Minibinder variants against 6,7-dimethyl-8-ribityllumazine synthase

The target is 6,7-dimethyl-8-ribityllumazine synthase from a Gemmatimonadota bacterium.

Target sequence: MVTGQLERSARERLLEAGLGTESITALYVPGAWDLPQAAMTIADTDRYDVIIAIGCVIRGETAHFDYVAGHASDGLGRVALKVGIPIVFGVLTTDDADQAIARADPNGANKGAEFAEAALEMITLYESHGDDQES

Starting binder: MTRRERRRRNREERAAAREGGGGYKVAILFMPWTVFVGDEIHYLYYDPENDDFDEELVRAIREIIEDWRRRNQ

This is the structural model for those sequences.
Amino acid sequence: MVTGQLERSARERLLEAGLGTESITALYVPGAWDLPQAAMTIADTDRYDVIIAIGCVIRGETAHFDYVAGHASDGLGRVALKVGIPIVFGVLTTDDADQAIARADPNGANKGAEFAEAALEMITLYESHGDDQES
Amino acid sequence: MTRRERRRRNREERAAAREGGGGYKVAILFMPWTVFVGDEIHYLYYDPENDDFDEELVRAIREIIEDWRRRNQ
Repeated sequence: MVTGQLERSARERLLEAGLGTESITALYVPGAWDLPQAAMTIADTDRYDVIIAIGCVIRGETAHFDYVAGHASDGLGRVALKVGIPIVFGVLTTDDADQAIARADPNGANKGAEFAEAALEMITLYESHGDDQES
Repeated sequence: MTRRERRRRNREERAAAREGGGGYKVAILFMPWTVFVGDEIHYLYYDPENDDFDEELVRAIREIIEDWRRRNQ
């Protein structure tokens, strides 16, 4: 349950920081290609202070891995600069499923908690020094 | 009104309504597991109702890769 474990670890860390369950909204996206558009749509509602994109992409036997993972990373970066809220890139890209499981493991790398920690840090930075974006 | 000003207003309204975390809101966007083999793309969706999901998922991913290798030896 790597994606589920990433989300649970992220949610748990946010709750530990004092957010309530009502402050955390989870939304499903069809695939990595759709992440940038979904993030822009969600940010444009102006209801959220940070977005955490969570997923897992396994490199099997293809160069297409680099194309799709790169599109998601590059696209989310462009959206983040445009919408003026932080977007945390929590999409694991690994050579196999065992590597992904190890990174999600709450008793090991616990990457889900790391993504939530990054989100909290960016909210604080943006609150203190964030730029206004004029339309 | 700037986007930052709008977000601040919305946060303050949520805090006044006693939402947790000082009114901050987080969106978590999920995507399914994606496995690439050759020119094939396989999506494996998270099922929150399945307690054995990780083991089934790993097994499915291994089968996808091994099947592709058999077909392309």

All structures and outcomes here are computed predictions, with no measured affinity behind them.

Variant 1. A27I changes an alanine in the binder's first strand that touches target Tyr48 and pairs with the backbone of Val50 and Ile52. The variant ranks higher than the start and becomes the current lead. Ile27 keeps those contacts and adds target Thr25, Leu27, Ile42 and Ile51, probably filling a hydrophobic space that a methyl group leaves open.

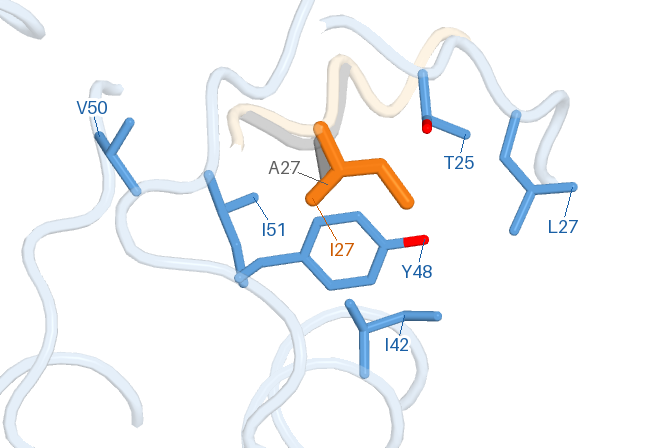
A27I, with the old side chain gray, the new one orange, and target Thr25, Leu27, Ile42, Tyr48 and Ile51 blue. These views use one predicted model apiece and draw its polar contacts as dashes; the text counts only contacts that most of the models share.

Variant 2. I28V shortens a side chain lying against target Glu7, Ala26, Ile52 and Ile54, while Y45I replaces a loop residue touching target Tyr28. The calculation disfavors the pair. Val28 retains its backbone pairing but loses Glu7 and Ala26, and Ile45 makes no lasting contact. Either loss of packing could be responsible.

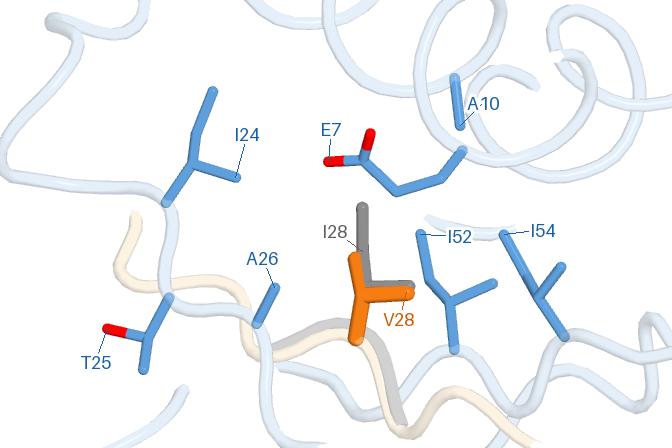
I28V beside target Glu7, Ala26, Ile52 and Ile54.

Variant 3. R14K, P32I and I65R alter, respectively, a salt bridge to target Asp49, a loop contact with Tyr28 and Pro30, and a helix contact with Gly60. This variant ranks far lower, and no reliable complex emerges. Losing proline's rigidity between the strands or putting a charge at position 65 might be to blame, but the effects cannot be separated.

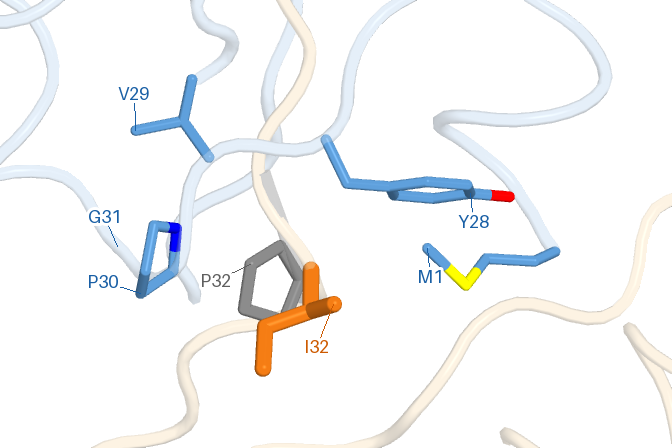
P32I near target Tyr28, Val29, Pro30 and Gly31.

Variant 4. D39Y puts an aromatic ring at a loop position with no stable target contact. It ranks lower. Tyr39 reaches target His64, while binder Trp33 loses its hydrogen bond to the backbone of target Thr3. These contacts do not clearly explain the decline.

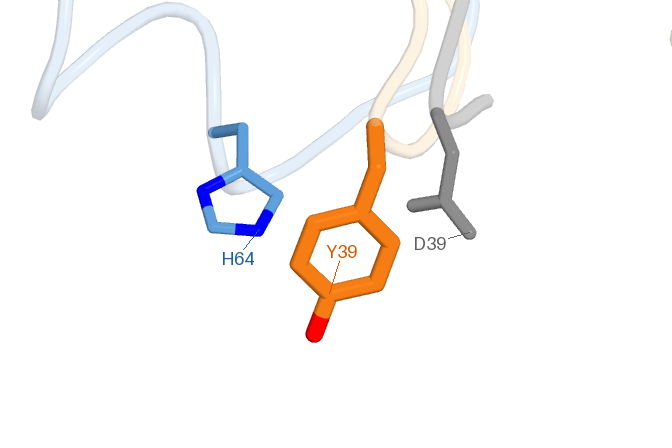
D39Y next to target His64.

Variant 5. R6M and R69F replace helical arginines that form salt bridges with target Asp46 and Glu61, respectively. The combination is disfavored. Met6 has no persistent partner, and Phe69 still touches Glu61 but cannot pair with its charge. These acidic sites probably suit cations better than hydrophobic groups.

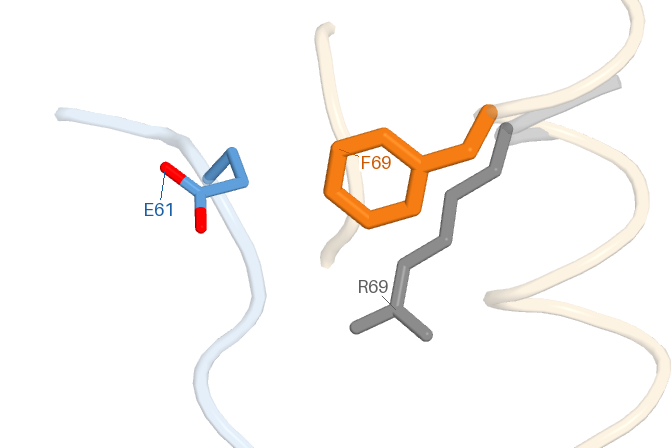
R69F beside target Glu61.

Variant 6. R8V changes a helix residue that only grazes target Asp131, and D51E lengthens a loop residue touching target Met1. The result ranks below the current lead. Neither new residue holds a target contact, and binder Arg7 loses its salt bridge to target Asp46, so a shift of the first helix may contribute.

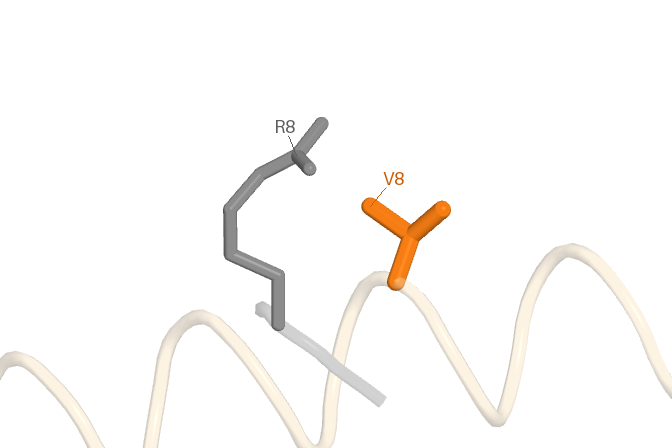
R8V, with the old binder overlaid on the new pose and no target residue near enough to draw.

Variant 7. T2S changes a residue with no regular target contact, and I27A reverts the isoleucine nestled among target Thr25, Leu27, Ile42, Tyr48 and Ile51. The variant ranks lower. Ala27 keeps the backbone pairing but packs only against Tyr48. This mirrors variant 1 and points to position 27 as the likely cause.

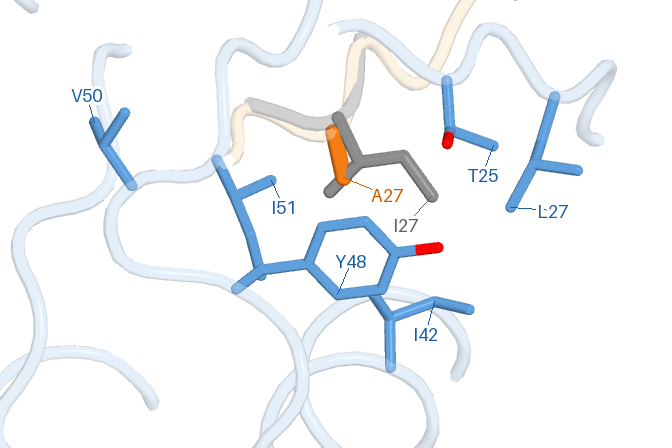
I27A among target Thr25, Leu27, Ile42, Tyr48 and Ile51.

Variant 8. T34I alters a second-strand residue whose backbone pairs with target Cys56 and Ile58. The calculation disfavors it. Ile34 preserves the pairing and adds target Val57, but binder Trp33 and Tyr46 both lose target Thr3. The local gain may be outweighed by looser contact with the target's N-terminus.

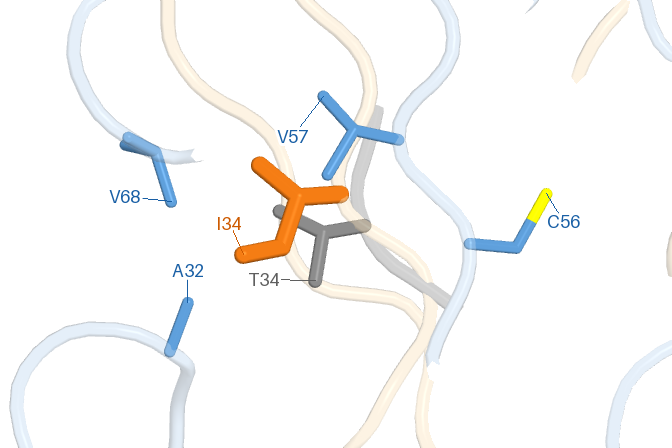
T34I near target Ala32, Cys56, Val57 and Val68.

Variant 9. L29A trims a first-strand leucine surrounded by target Leu27, Val29, Ala38, Ala39, Ile42 and Ile51, and Y45R replaces the ring touching target Tyr28. Together they rank far lower. Ala29 retains only its backbone hydrogen bonds, and Arg45 finds no steady partner. An emptied hydrophobic pocket is a plausible cause, though neither mutation is tested alone.

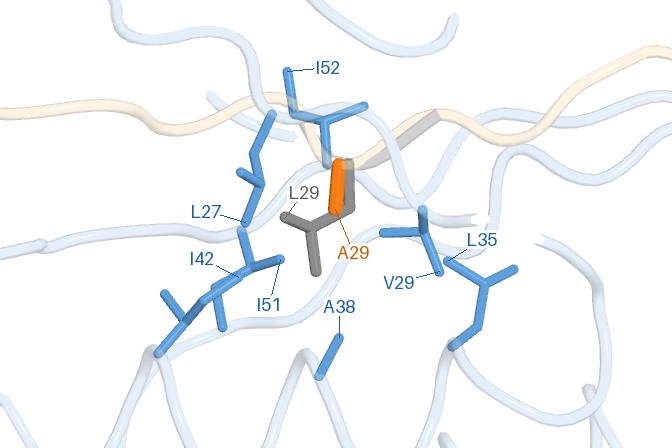
L29A among target Leu27, Val29, Ala38, Ile42 and Ile51.

Variant 10. D54R reverses the charge of a second-helix residue that lies against target Met1, Val2 and Thr3 and hydrogen-bonds to the latter two. The mutation is disfavored. Arg54 keeps none of these contacts, probably because a long cation cannot replace aspartate as a compact hydrogen-bond acceptor at the target's N-terminus.

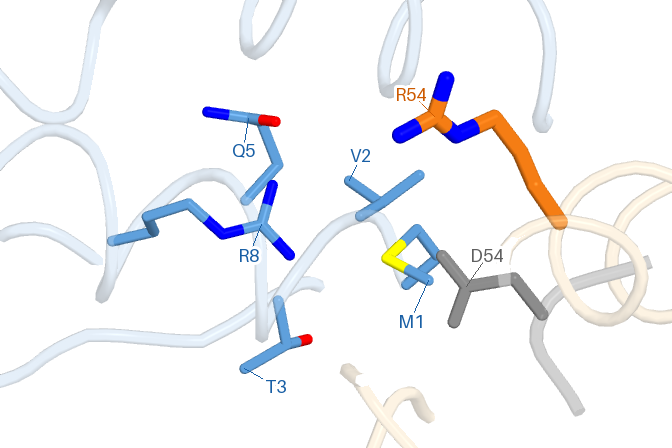
D54R near target Met1, Val2, Thr3 and Arg8.

Variant 11. R3E and R14K change arginines that form salt bridges, the first with target Asp44 and Asp46, the second with Asp49. I28L reshapes the side chain against target Glu7, Ala26, Ile52 and Ile54. The set ranks lower. Glu3 disengages, Lys14 keeps its bridge, and Leu28 trades Glu7 and Ala26 for target Arg11 and Ile24. Repulsion between Glu3 and the aspartates is one possible cause.

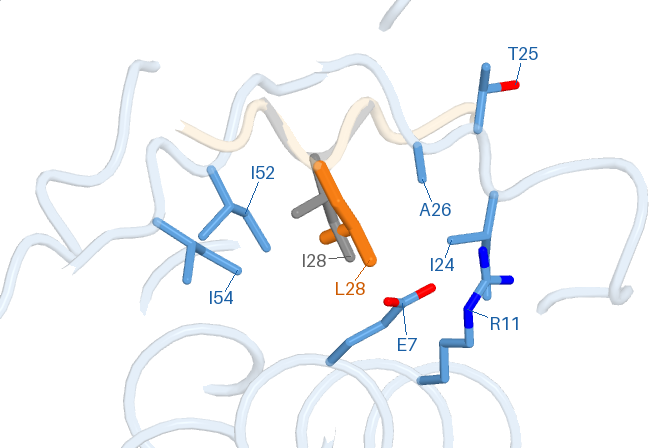
I28L among target Glu7, Arg11, Ile24, Ala26, Ile52 and Ile54.

Variant 12. G21R replaces a glycine paired with the backbone of target Gly18, while D52L and F53T change loop residues without stable target contacts. The calculation favors this variant, and all three mutations enter the current lead. Arg21 rests against target Ala17 and Leu120, Leu52 pairs with the backbone of target Val2, and Thr53 brushes target Met1 and Val2. Better anchoring of either loop could explain the gain.

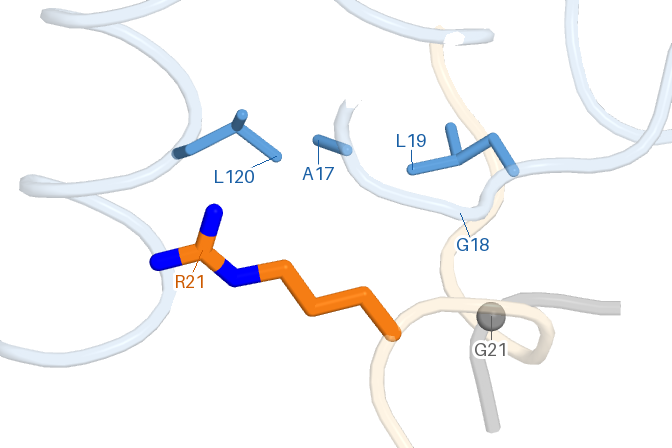
G21R near target Ala17, Gly18, Leu19 and Leu120.

Variant 13. G22F enlarges a loop glycine that skims target Gly18, Leu19, Gly20 and Ser23. D54V replaces an aspartate that now touches only target Ile101. The ranking is essentially unchanged, and the current lead stays. Phe22 finds no lasting partner, while Val54 touches target Val2 and Ile101. Position 54 may be more tolerant now that it no longer hydrogen-bonds to the target's N-terminus.

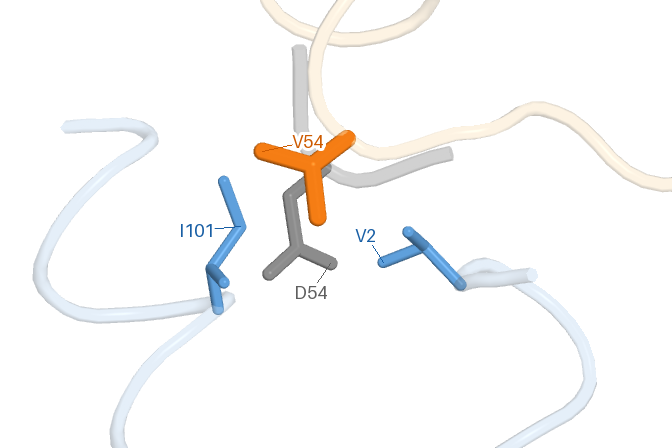
D54V beside target Val2 and Ile101.

Variant 14. F30L removes a first-strand ring in contact with target Glu7, Ala26, Leu27, Tyr28 and Ile54. This single mutation ranks far lower. Leu30 keeps the backbone pairing and reaches target Thr3, but stops packing against Ala26 and Leu27, and binder Trp33 loses Thr3. The site appears to need a broad, flat ring, with hydrophobicity alone insufficient.

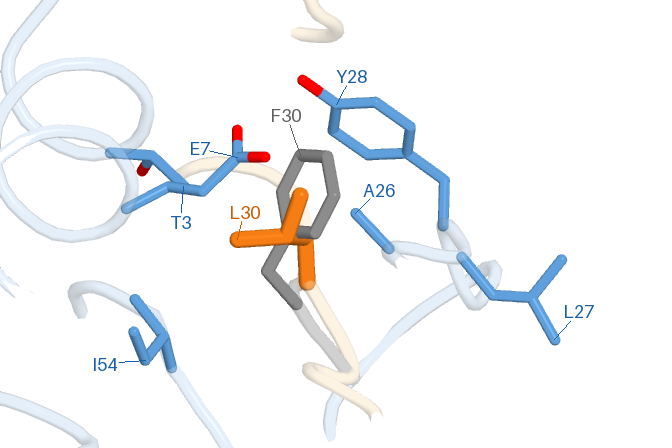
F30L among target Thr3, Glu7, Ala26, Leu27, Tyr28 and Ile54.

Variant 15. R18G removes a loop arginine bridging to target Asp49 and Glu127. K25R changes a strand residue that touches target Ser23 and Tyr48 and hydrogen-bonds through its backbone to Asp49. The pair ranks higher and is carried forward. Gly18 has no stable contact, but Arg25 adds backbone pairing with target Val50, and binder Arg3 gains a salt bridge to target Asp46. These gains may outweigh the lost bridges, though neither mutation can be credited alone.

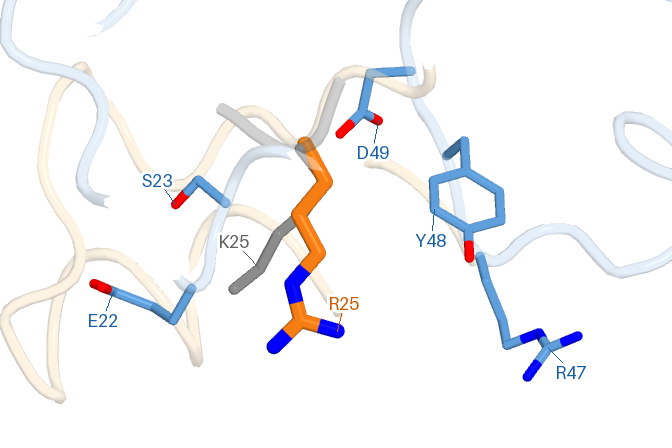
K25R near target Ser23, Tyr48 and Asp49.

Variant 16. L29G removes the side chain against target Leu27, Ala38, Ala39 and Ile51. F30Q replaces the ring against target Glu7, Ala26 through Tyr28, and Ile54, and V35K changes a residue lightly touching target Ile58 and Gly60. The calculation strongly disfavors the variant and cannot place it with confidence. Stripping adjacent hydrophobic anchors is the likely problem, consistent with variants 9 and 14.

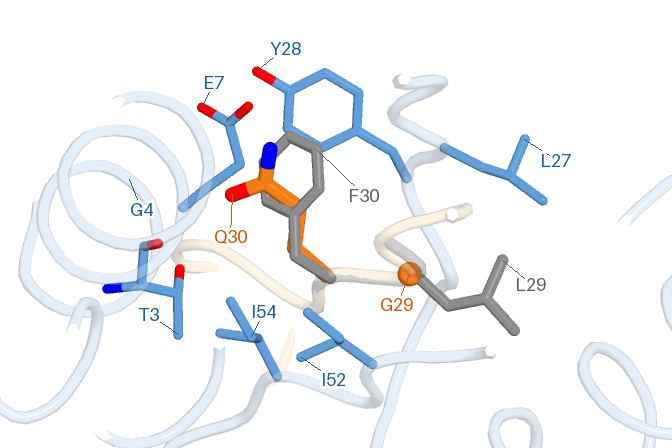
F30Q and L29G near target Glu7, Leu27, Tyr28, Ile52 and Ile54.

Variant 17. R21Q replaces an arginine that now touches target Leu19, hydrogen-bonds to Thr124 and bridges to Glu127. Y24L changes a ring against target Asp49, Ile123 and Glu127, and T34E a residue paired with target Cys56 and Ile58. The result ranks lower. Gln21 contacts target Ala17 through Leu19, Leu24 swaps Glu127 for Leu19, and Glu34 adds target Gly31 and Ala32. Losing Glu127 at both loop positions may matter, although binder Arg11 picks it up.

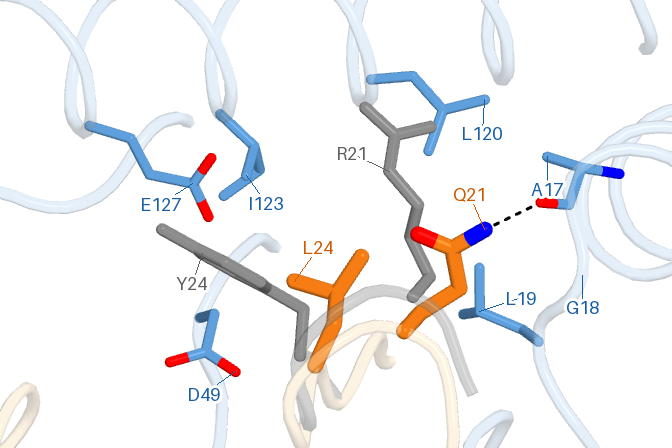
Y24L and R21Q near target Ala17, Leu19, Asp49, Ile123 and Glu127.

Variant 18. I28M changes the isoleucine now contacting target Glu7, Arg11, Ala26, Ile52 and Ile54. It is disfavored. Met28 holds the backbone pairing and the last three partners but loses Glu7 and Arg11, suggesting that a flexible, unbranched chain fits this site less well.

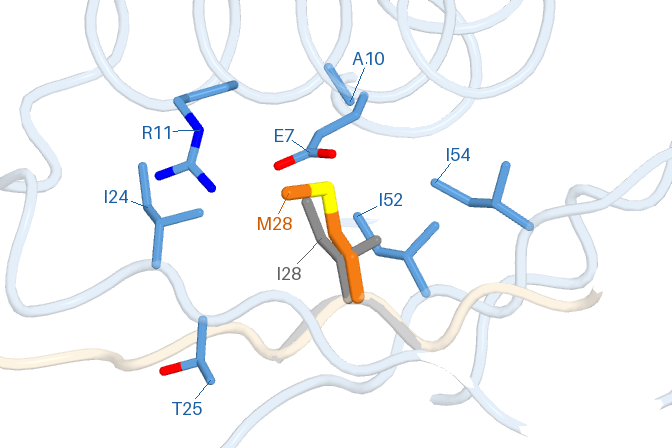
I28M among target Glu7, Arg11, Ile52 and Ile54.

Variant 19. Y24Q replaces the ring against target Asp49, Ile123 and Glu127, while I28R and F30P change strand residues that share target Glu7, Ala26 and Ile54. The variant ranks far lower, with no dependable bound structure. Proline lacks the backbone NH used in strand pairing, and arginine brings charge to a largely hydrophobic site, so both plausibly disrupt the interface.

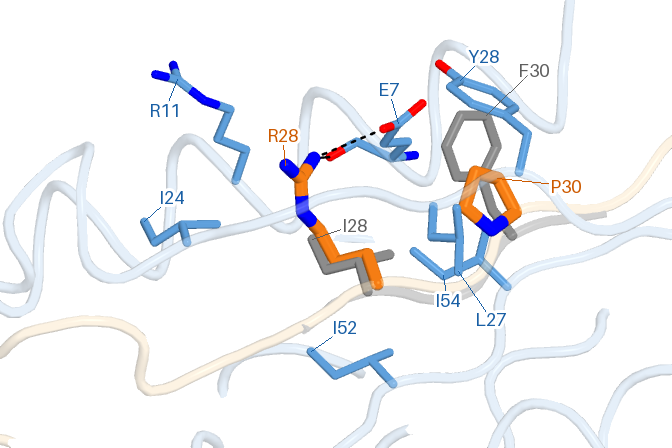
I28R and F30P near target Glu7, Arg11, Leu27, Tyr28, Ile52 and Ile54.

The best design is variant 15, which carries R18G, G21R, K25R, A27I, D52L and F53T. It ranks far higher than the start, and its interface is predicted with confidence.

Final binder: MTRRERRRRNREERAAAGEGRGGYRVIILFMPWTVFVGDEIHYLYYDPENDLTDEELVRAIREIIEDWRRRNQ

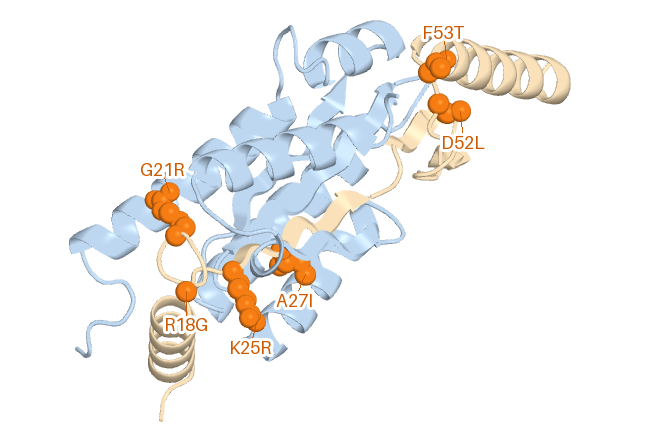
The final complex, with the target pale blue, the binder pale orange and side chains that differ from the start as orange spheres.

The predictions favor a binder whose first strand pairs with the target backbone on both sides, along Ser23 to Val29 and Asp49 to Ile54, and carries well-fitted hydrophobic side chains. Single mutations support isoleucine at binder positions 27 and 28 and, most strongly, phenylalanine at 30. Support for Leu29 comes from combined mutations. In the second strand, binder Trp33 and Phe36 supply further packing, and threonine is preferred to isoleucine at 34.

Around this core, the calculation tends to favor arginines facing target Asp44, Asp46, Asp49, Glu61 and Glu127, notably at binder positions 3, 6, 21 and 69, along with a loop near 52 that engages the target's N-terminus. That evidence comes mostly from grouped mutations, and binder Arg18 appears dispensable. The predictions argue against shrinking the core side chains, placing polar residues or proline among them, and adding a peripheral hydrophobic contact at the expense of existing hydrogen bonds.